User: The target is a nucleotidyltransferase domain-containing protein from Bacillota, possibly just one domain, and the binder is a nanobody.

Target: MEIINSYFYTLKKRAVPIEKVILFGSQARGTAEKDSDIDVLVVVKKLDKKIRTIIIDEAFNLSLQHNVEIIAVPCDIEEFNSPLFQADSFFRNVFDDGVIIS

Starting binder: QVQLQESGGGSVQAGGSLTLSCAASGYDFDVYPFGWFRQAPGKENEGVAAINRNGRYTTYADSVKGRFTISRDNAKDTVYLRMNSLKPEDTAIYYCASGLVGLLRKRGYAYWGQGTQVTVSS

Here is the predicted structure of the unmutated complex.
């Protein structure tokens, strides 16, 4: 949680237009082991190359700094709210297990 | 479609050097980190090296530190692994990977190459 909050504030500081950050995977289910990855969906108002770059690059930098993998998935709010979101097998874990972090 | 293609593998004697290349296409290469992985016969896939989008930060498995160097040329959409002081235990199929956030764990990568064989004889 502390690392995820640090990531969130870093993105806000860099003006990423976050609508919501959703924790999913083993961390959200409460089944995480010591070395488990941190899986987050970063839902933004508008997703372009610049915003995608910041989301990915800051996740890498923070992962290196803390020796833990933050797997950050950028997502557009229009896509997040669409029926196609649930059809994607990757995002079904977000739907089933996700915990919103504001 | 995203394509990653490794090249530069081959056979060398212990103490030798090889440089692997990975040419990437079909996505915004300069947005994402890149990783090299390897799998020896009967062993698990392991992370070897990773590099961030602009090459400023790198990390290596302990087994290769000081011997291997990862680099990238974003103008050519290509990542390299320069391997020096090769040992028989470096024998493996080497894979390049990209497409999400990743260090040395394969879950951090969405796209994978087909692999290139490196064989180091004593």
């Amino acid at each position: 949680m502390e690392i995820i909050n640090s990531y969130f504030y870093t993105l806000k500081k860099r003006a990423v237009p976050i609508e919501k950050v959703i924790l999913f995977g083993s961390q959200a289910r409460g089944t995480a082991e010591k070395d488990s990855d941190i899986d987050v969906l970063v839902v933004v108002k508008k997703l372009d190359k610049k915003i995608r770059t910041i989301i990915i690059d800051e996740a890498f930098n923070l992962s290196l700094q803390h020796n833990v993998e933050i797997i950050a998935v950028p997502c557009d709010i229009e896509e997040f709210n669409s029926p196609l979101f649930q059809a994607d097998s990757f995002f079904r874990n977000v739907f089933d297990d996700g915990v919103i972090i504001s | 479609q995203v394509q990653l293609q490794e090249s530069g593998g081959g056979s060398v004697q212990a103490g030798g050097s090889l440089t692997l290349s990975c040419a990437a296409s079909g996505y915004d290469f300069d947005v994402y980190p890149f990783g090299w992985f390897r799998q020896a016969p009967g062993k698990e896939n392991e992370g070897v090296a990773a590099i961030n989008r602009n090459g400023r930060y790198t990390t290596y498995a302990d087994s290769v530190k000081g011997r291997f160097t990862i680099s990238r040329d974003n103008a050519k959409d290509t990542v390299y692994l320069r391997m020096n002081s090769l040992k028989p235990e470096d024998t493996a199929i080497y894979y390049c990977a990209s497409g999400l956030v990743g260090l040395l764990r394969k879950r951090g990568y969405a796209y994978w190459g087909q692999g290139t064989q490196v064989t180091v004889s004593s």

Where do they meet?

Expert: Along the target's helical stretch from Lys49 to Leu64, its strand from Glu69 to Ala72, and an acidic patch from Asp35 to Asp39. Numbering is sequential along each chain, not antibody-style. All structures and binding effects here are a model's predictions, not measurements.

User: The first trial puts valine in place of Thr59, which meets target Leu64 from CDR2. Gain, loss or no change?

Expert: No change is predicted. Valine, similar in shape, keeps that contact, so the hydroxyl seems dispensable. The start remains the working design.

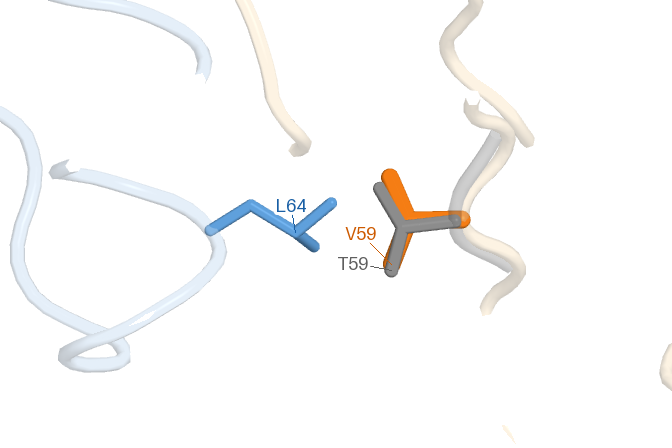
Valine in place of Thr59 by target Leu64, with old side chains gray, new ones orange and target residues blue. In every panel, a dashed line is a polar contact in that particular model; the text follows the consensus of the predictions, so the two can differ.

User: Next come threonine in place of Ile51, which grazes target Phe60, and histidine in place of CDR3's Arg105, which bonds to target Asp35, Asp37 and Glu69. Better, worse or tie?

Expert: Worse, by prediction. Thr51 still grazes Phe60, while His105 merely touches Glu69, without the salt bridge or backbone hydrogen bonds. Either mutation could contribute.

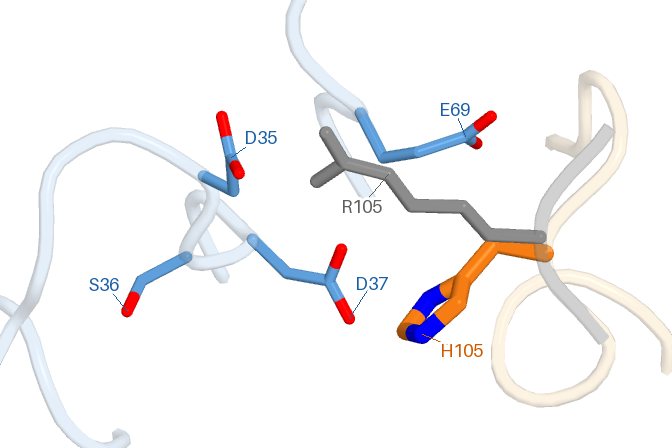
Histidine in place of Arg105 by target Asp35, Asp37 and Glu69.

User: How does arginine in place of Tyr57, which lies against target Asn61 and Leu64, alter recognition?

Expert: Predicted recognition improves. Arginine keeps both neighbours and hydrogen-bonds to Asn61, probably helped by its long stem and polar tip. This becomes the working design.

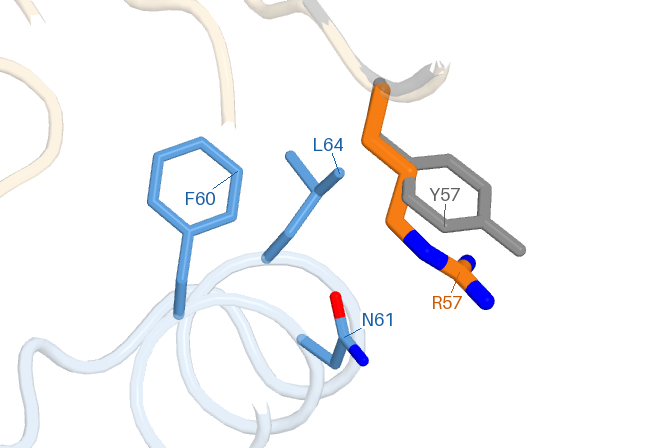
Arginine in place of Tyr57 by target Asn61 and Leu64.

User: Take glutamine in place of Val31, aspartate in place of Tyr32 and valine in place of Gly108. Val31 touches target Lys49, Arg52 and Thr53, Tyr32 meets Ile56, and Gly108 skims Ile71. Gain, loss or no change?

Expert: A large predicted loss, with no reliable placement of the binder. Polar groups may suit this helix face poorly, but the mutations can't be separated.

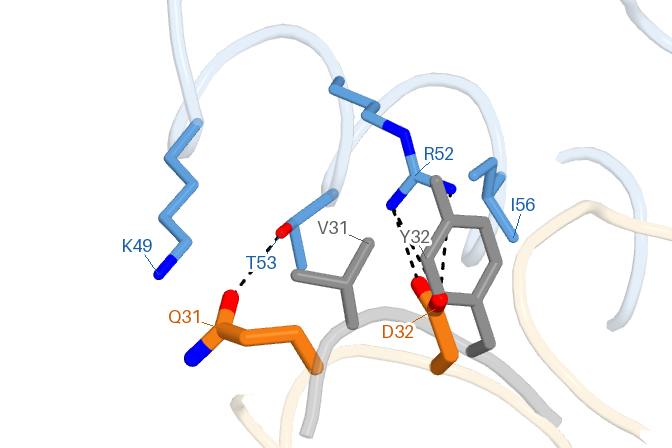
Glutamine and aspartate in place of Val31 and Tyr32, by target Lys49, Arg52, Thr53 and Ile56.

User: How would you tag asparagine in place of Leu103, which contacts target Phe60 and Ser63 and backbone-bonds to Glu69?

Expert: Far worse: the model can't settle on a binding position. This lone mutation suggests that the spot between helix and strand needs a hydrophobic side chain.

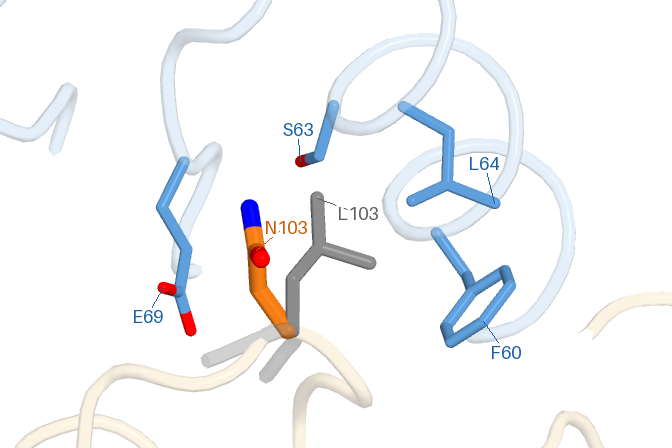
Asparagine in place of Leu103 by target Phe60, Ser63 and Glu69.

User: What happens to recognition with proline in place of Leu100, asparagine in place of Gly102 and tyrosine in place of Leu103? Leu100 brushes target Ile56 and Ile71; Gly102 brushes Phe60 and Glu69, beside Leu103.

Expert: It is predicted to worsen greatly. None of the new residues holds a contact, and binder Val101 loses its own too. The loop may be distorted.

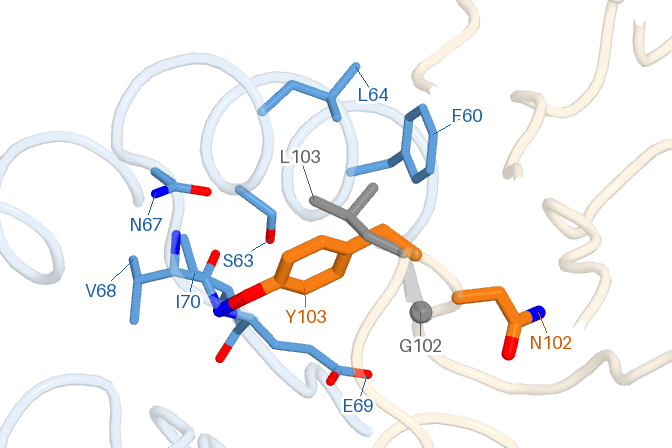
Tyrosine and asparagine in place of Leu103 and Gly102, by target Phe60 and Glu69.

User: Try histidine in place of Arg53, which touches target Thr53 and Asp57, and aspartate in place of Asn54, which has no stable partner. Gain, loss or no change?

Expert: A predicted gain. His53 keeps those contacts, and both it and binder Asn52 now hydrogen-bond to Asp57. The compact ring may leave room for that, though Asp54, still unpartnered, could help indirectly. Both join the working design.

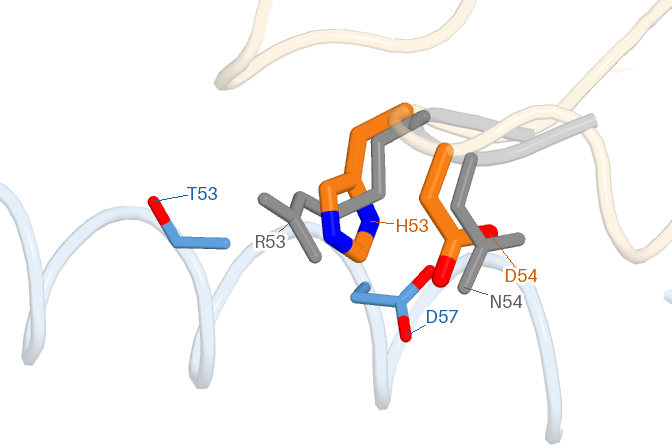
Histidine and aspartate in place of Arg53 and Asn54, by target Thr53 and Asp57.

User: Now lysine in place of Pro33, which rests against target Ile56 and Phe60, and phenylalanine in place of Gly108, which skims Glu69 and Ile71. Better, worse or tie?

Expert: Far worse in the model, which finds no dependable complex. Charge against a hydrophobic patch, or crowding at 108, could explain it.

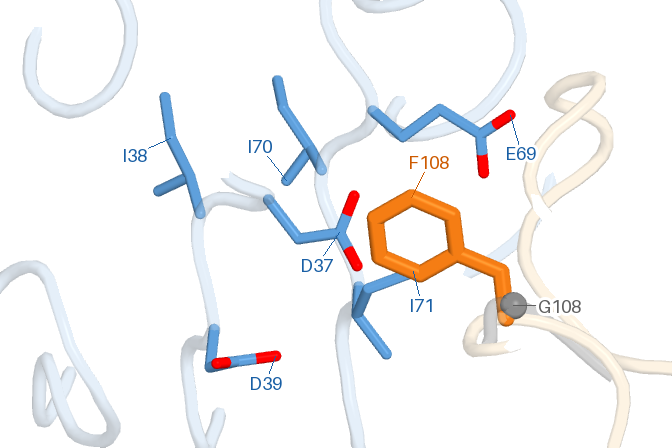
Phenylalanine in place of Gly108, overlaid on the earlier design's pose, by target Glu69 and Ile71.

User: How does recognition respond to glycine in place of Leu100, alanine in place of Val101 and arginine in place of Lys106? Leu100 brushes target Ile56 and Ile71, Val101 meets Ile56, Ala59 and Phe60, and Lys106 holds nothing steadily.

Expert: It is expected to improve. Ala101 now meets target Ala72, Gly100 brushes Ile56, and Arg106 stays free. Binder Ala50 and Arg57 gain contact with Phe60. Smaller residues may let the binder settle closer, though none is tested alone. All three enter the working design.

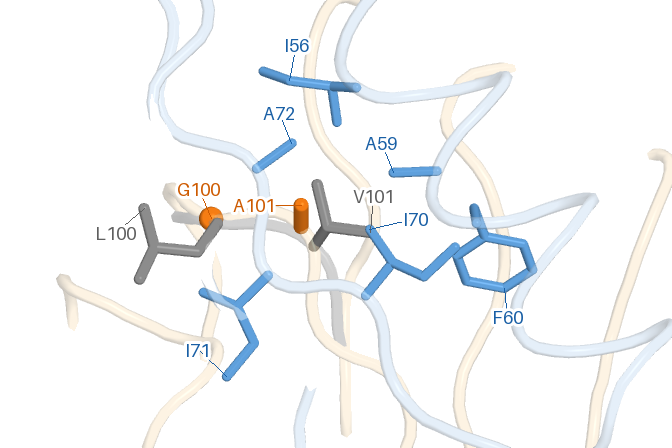
Alanine and glycine in place of Val101 and Leu100, by target Ile56, Phe60 and Ala72.

User: Gain, loss or no change from leucine in place of Tyr32, which leans on target Ile56?

Expert: A predicted loss. Leucine hardly reaches Ile56, and binder Val31 and Ala101 lose target Arg52 and Ala72 respectively, although binder Asp28 gains a salt bridge to Lys49. The broad ring probably fills this space better.

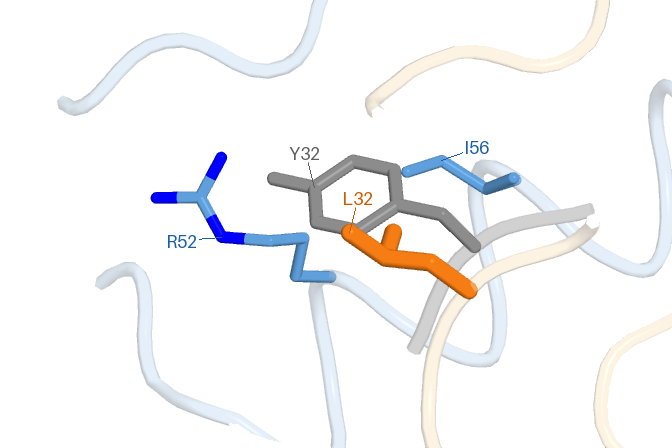
Leucine in place of Tyr32 by target Arg52 and Ile56.

User: Tag this variant: arginine in place of Asp30, methionine in place of Val31, proline in place of Gly108. Asp30 salt-bridges target Lys49, Val31 touches Lys49, Arg52 and Thr53, and Gly108 skims Ile71.

Expert: Predicted far worse. The binder shifts: Arg30 has no lasting partner, Met31 keeps only Lys49, and Pro108 meets Ile71 and Val73. Repulsion between Arg30 and Lys49 is one plausible cause.

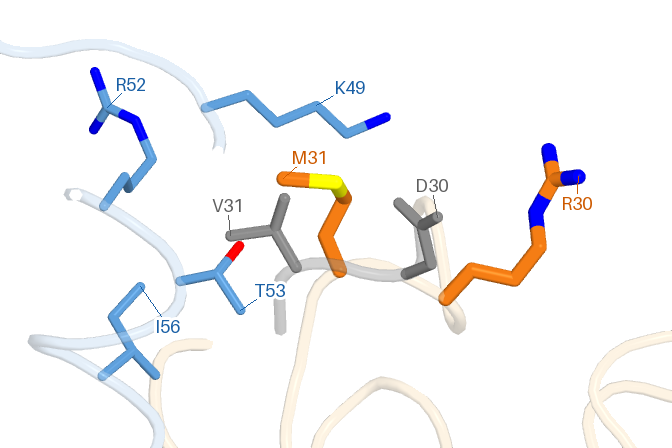
Methionine and arginine in place of Val31 and Asp30, by target Lys49, Arg52 and Thr53.

User: Does valine in place of Ile51, which grazes target Phe60, alter recognition?

Expert: Predicted recognition is about the same. Valine grazes Phe60 too, so the missing carbon seems unimportant. The working design keeps isoleucine.

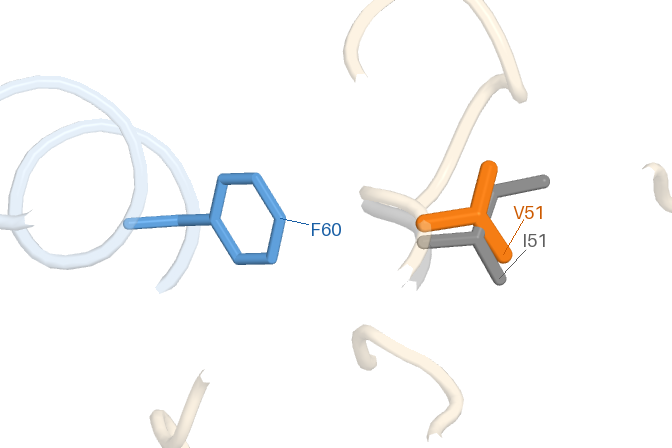
Valine in place of Ile51 by target Phe60.

User: Consider isoleucine in place of Asp28, which touches target Lys49, and arginine in place of His53, which touches Thr53 and Asp57. Gain, loss or no change?

Expert: A computed loss. Those contacts persist, but binder Asn52 loses its hydrogen bond to target Asp57. That fits histidine supporting the bond, though removing a negative charge near Lys49 may also matter.

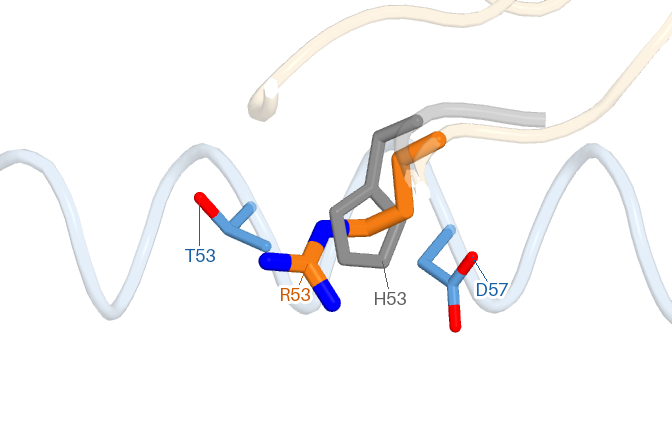
Arginine in place of His53 by target Thr53 and Asp57.

User: Then serine in place of Asp28, tyrosine in place of Arg57 and valine in place of Thr59. Asp28 meets target Lys49, Thr59 meets Leu64, and Arg57 spans Phe60, Asn61 and Leu64. Better, worse or tie?

Expert: Predicted far worse. Ser28 scarcely reaches Lys49, Tyr57 touches only Asn61, without a hydrogen bond, and Val59 keeps Leu64. Earlier single mutations point more to losing arginine than threonine; serine's share is unknown.

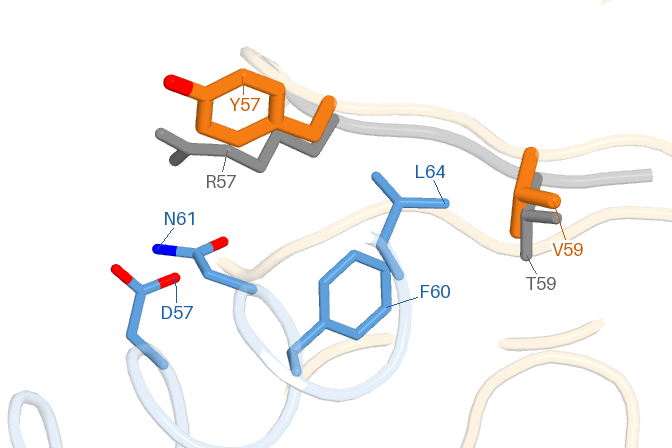
Tyrosine and valine in place of Arg57 and Thr59, by target Phe60, Asn61 and Leu64.

User: How does recognition fare with glutamate in place of Asp30, methionine in place of Asn52 and asparagine in place of Leu103? Asp30 pairs with target Lys49, Asn52 bonds to Asp57, and Leu103 nestles among Phe60, Ser63, Leu64 and Glu69.

Expert: It worsens sharply in the prediction, leaving no trustworthy pose. Asn103 did that alone earlier, so this says little about the other two.

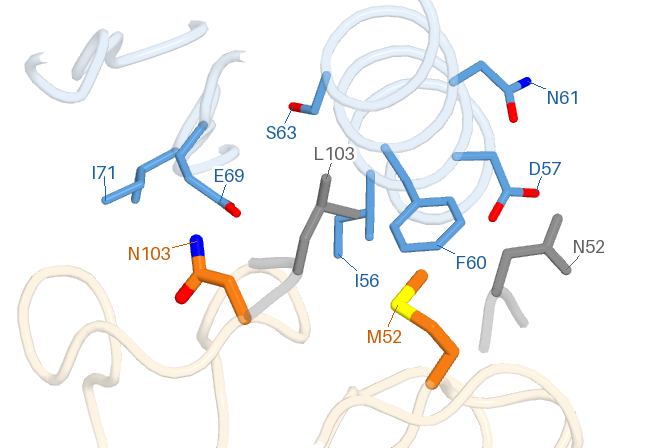
Asparagine and methionine in place of Leu103 and Asn52, by target Asp57, Phe60 and Glu69.

User: Take tyrosine in place of His53, isoleucine in place of Gly100 and threonine in place of Ala101. His53 meets target Thr53 and Asp57, Gly100 brushes Ile56, and Ala101 touches Ala72. Gain, loss or no change?

Expert: A predicted loss. Tyr53 keeps its neighbours, Ile100 brushes Ile56 and the strand, and Thr101 meets Ile56 and Ala59 while hydrogen-bonding to the backbone of Ile70 and Ala72. These contacts don't explain the drop; added bulk might.

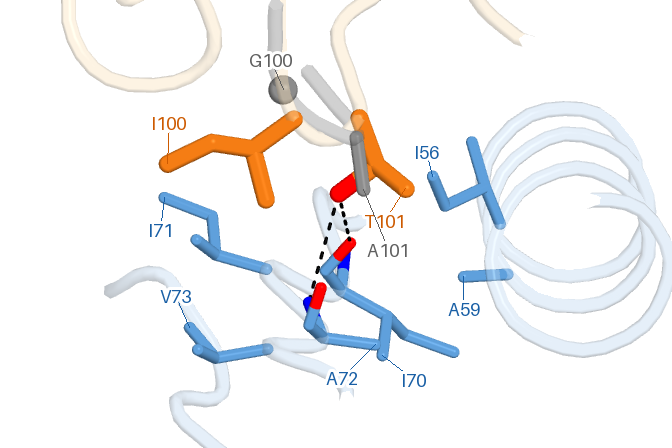
Threonine and isoleucine in place of Ala101 and Gly100, by target Ile56, Ile70 and Ala72.

User: How would you tag asparagine in place of Arg105, which salt-bridges target Asp37 and hydrogen-bonds to Asp35 and Glu69?

Expert: A predicted tie, so arginine stays. Asparagine hydrogen-bonds to Asp37 and keeps the backbone bond to Glu69, both missing with histidine. Those bonds may matter more than charge.

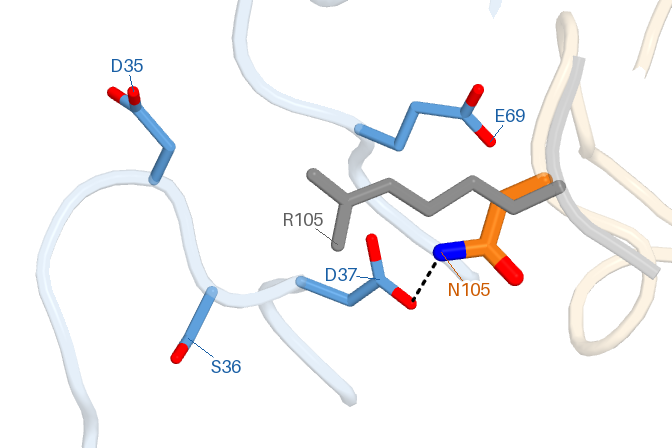
Asparagine in place of Arg105 by target Asp35, Asp37 and Glu69.

User: Which design comes out best?

Expert: The one carrying His53, Asp54, Arg57, Gly100, Ala101 and Arg106. It is predicted to be far better than the start, with moderate confidence in its interface.

Final binder: QVQLQESGGGSVQAGGSLTLSCAASGYDFDVYPFGWFRQAPGKENEGVAAINHDGRRTTYADSVKGRFTISRDNAKDTVYLRMNSLKPEDTAIYYCASGGAGLLRRRGYAYWGQGTQVTVSS

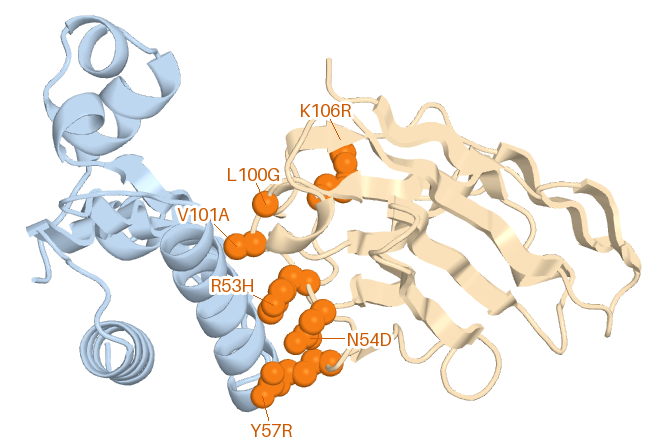
The final complex, with the target pale blue, the binder pale orange and changed side chains as orange spheres.

User: What does this target want from a binder?

Expert: The predictions favor hydrophobic cover for target Ile56 and Phe60, from binder Tyr32, Pro33 and especially Leu103, with polar partners around it. Binder Arg57 bonds to target Asn61, Asn52 and His53 attend target Asp57, and Asp30 pairs with Lys49.

In CDR3, they favor small residues at 100 and 101, backbone bonds from 103 through 105 to target Glu69, and arginine or asparagine at 105 facing Asp37. Binder Arg107, never varied, salt-bridges Asp37 and Asp39. Positions 51 and 59 tolerate valine.

They argue against asparagine at 103, leucine at 32 and tyrosine at 57. Less certainly, since these come only in combinations, avoid positive charge at 30 or 33 and replacing Gly108.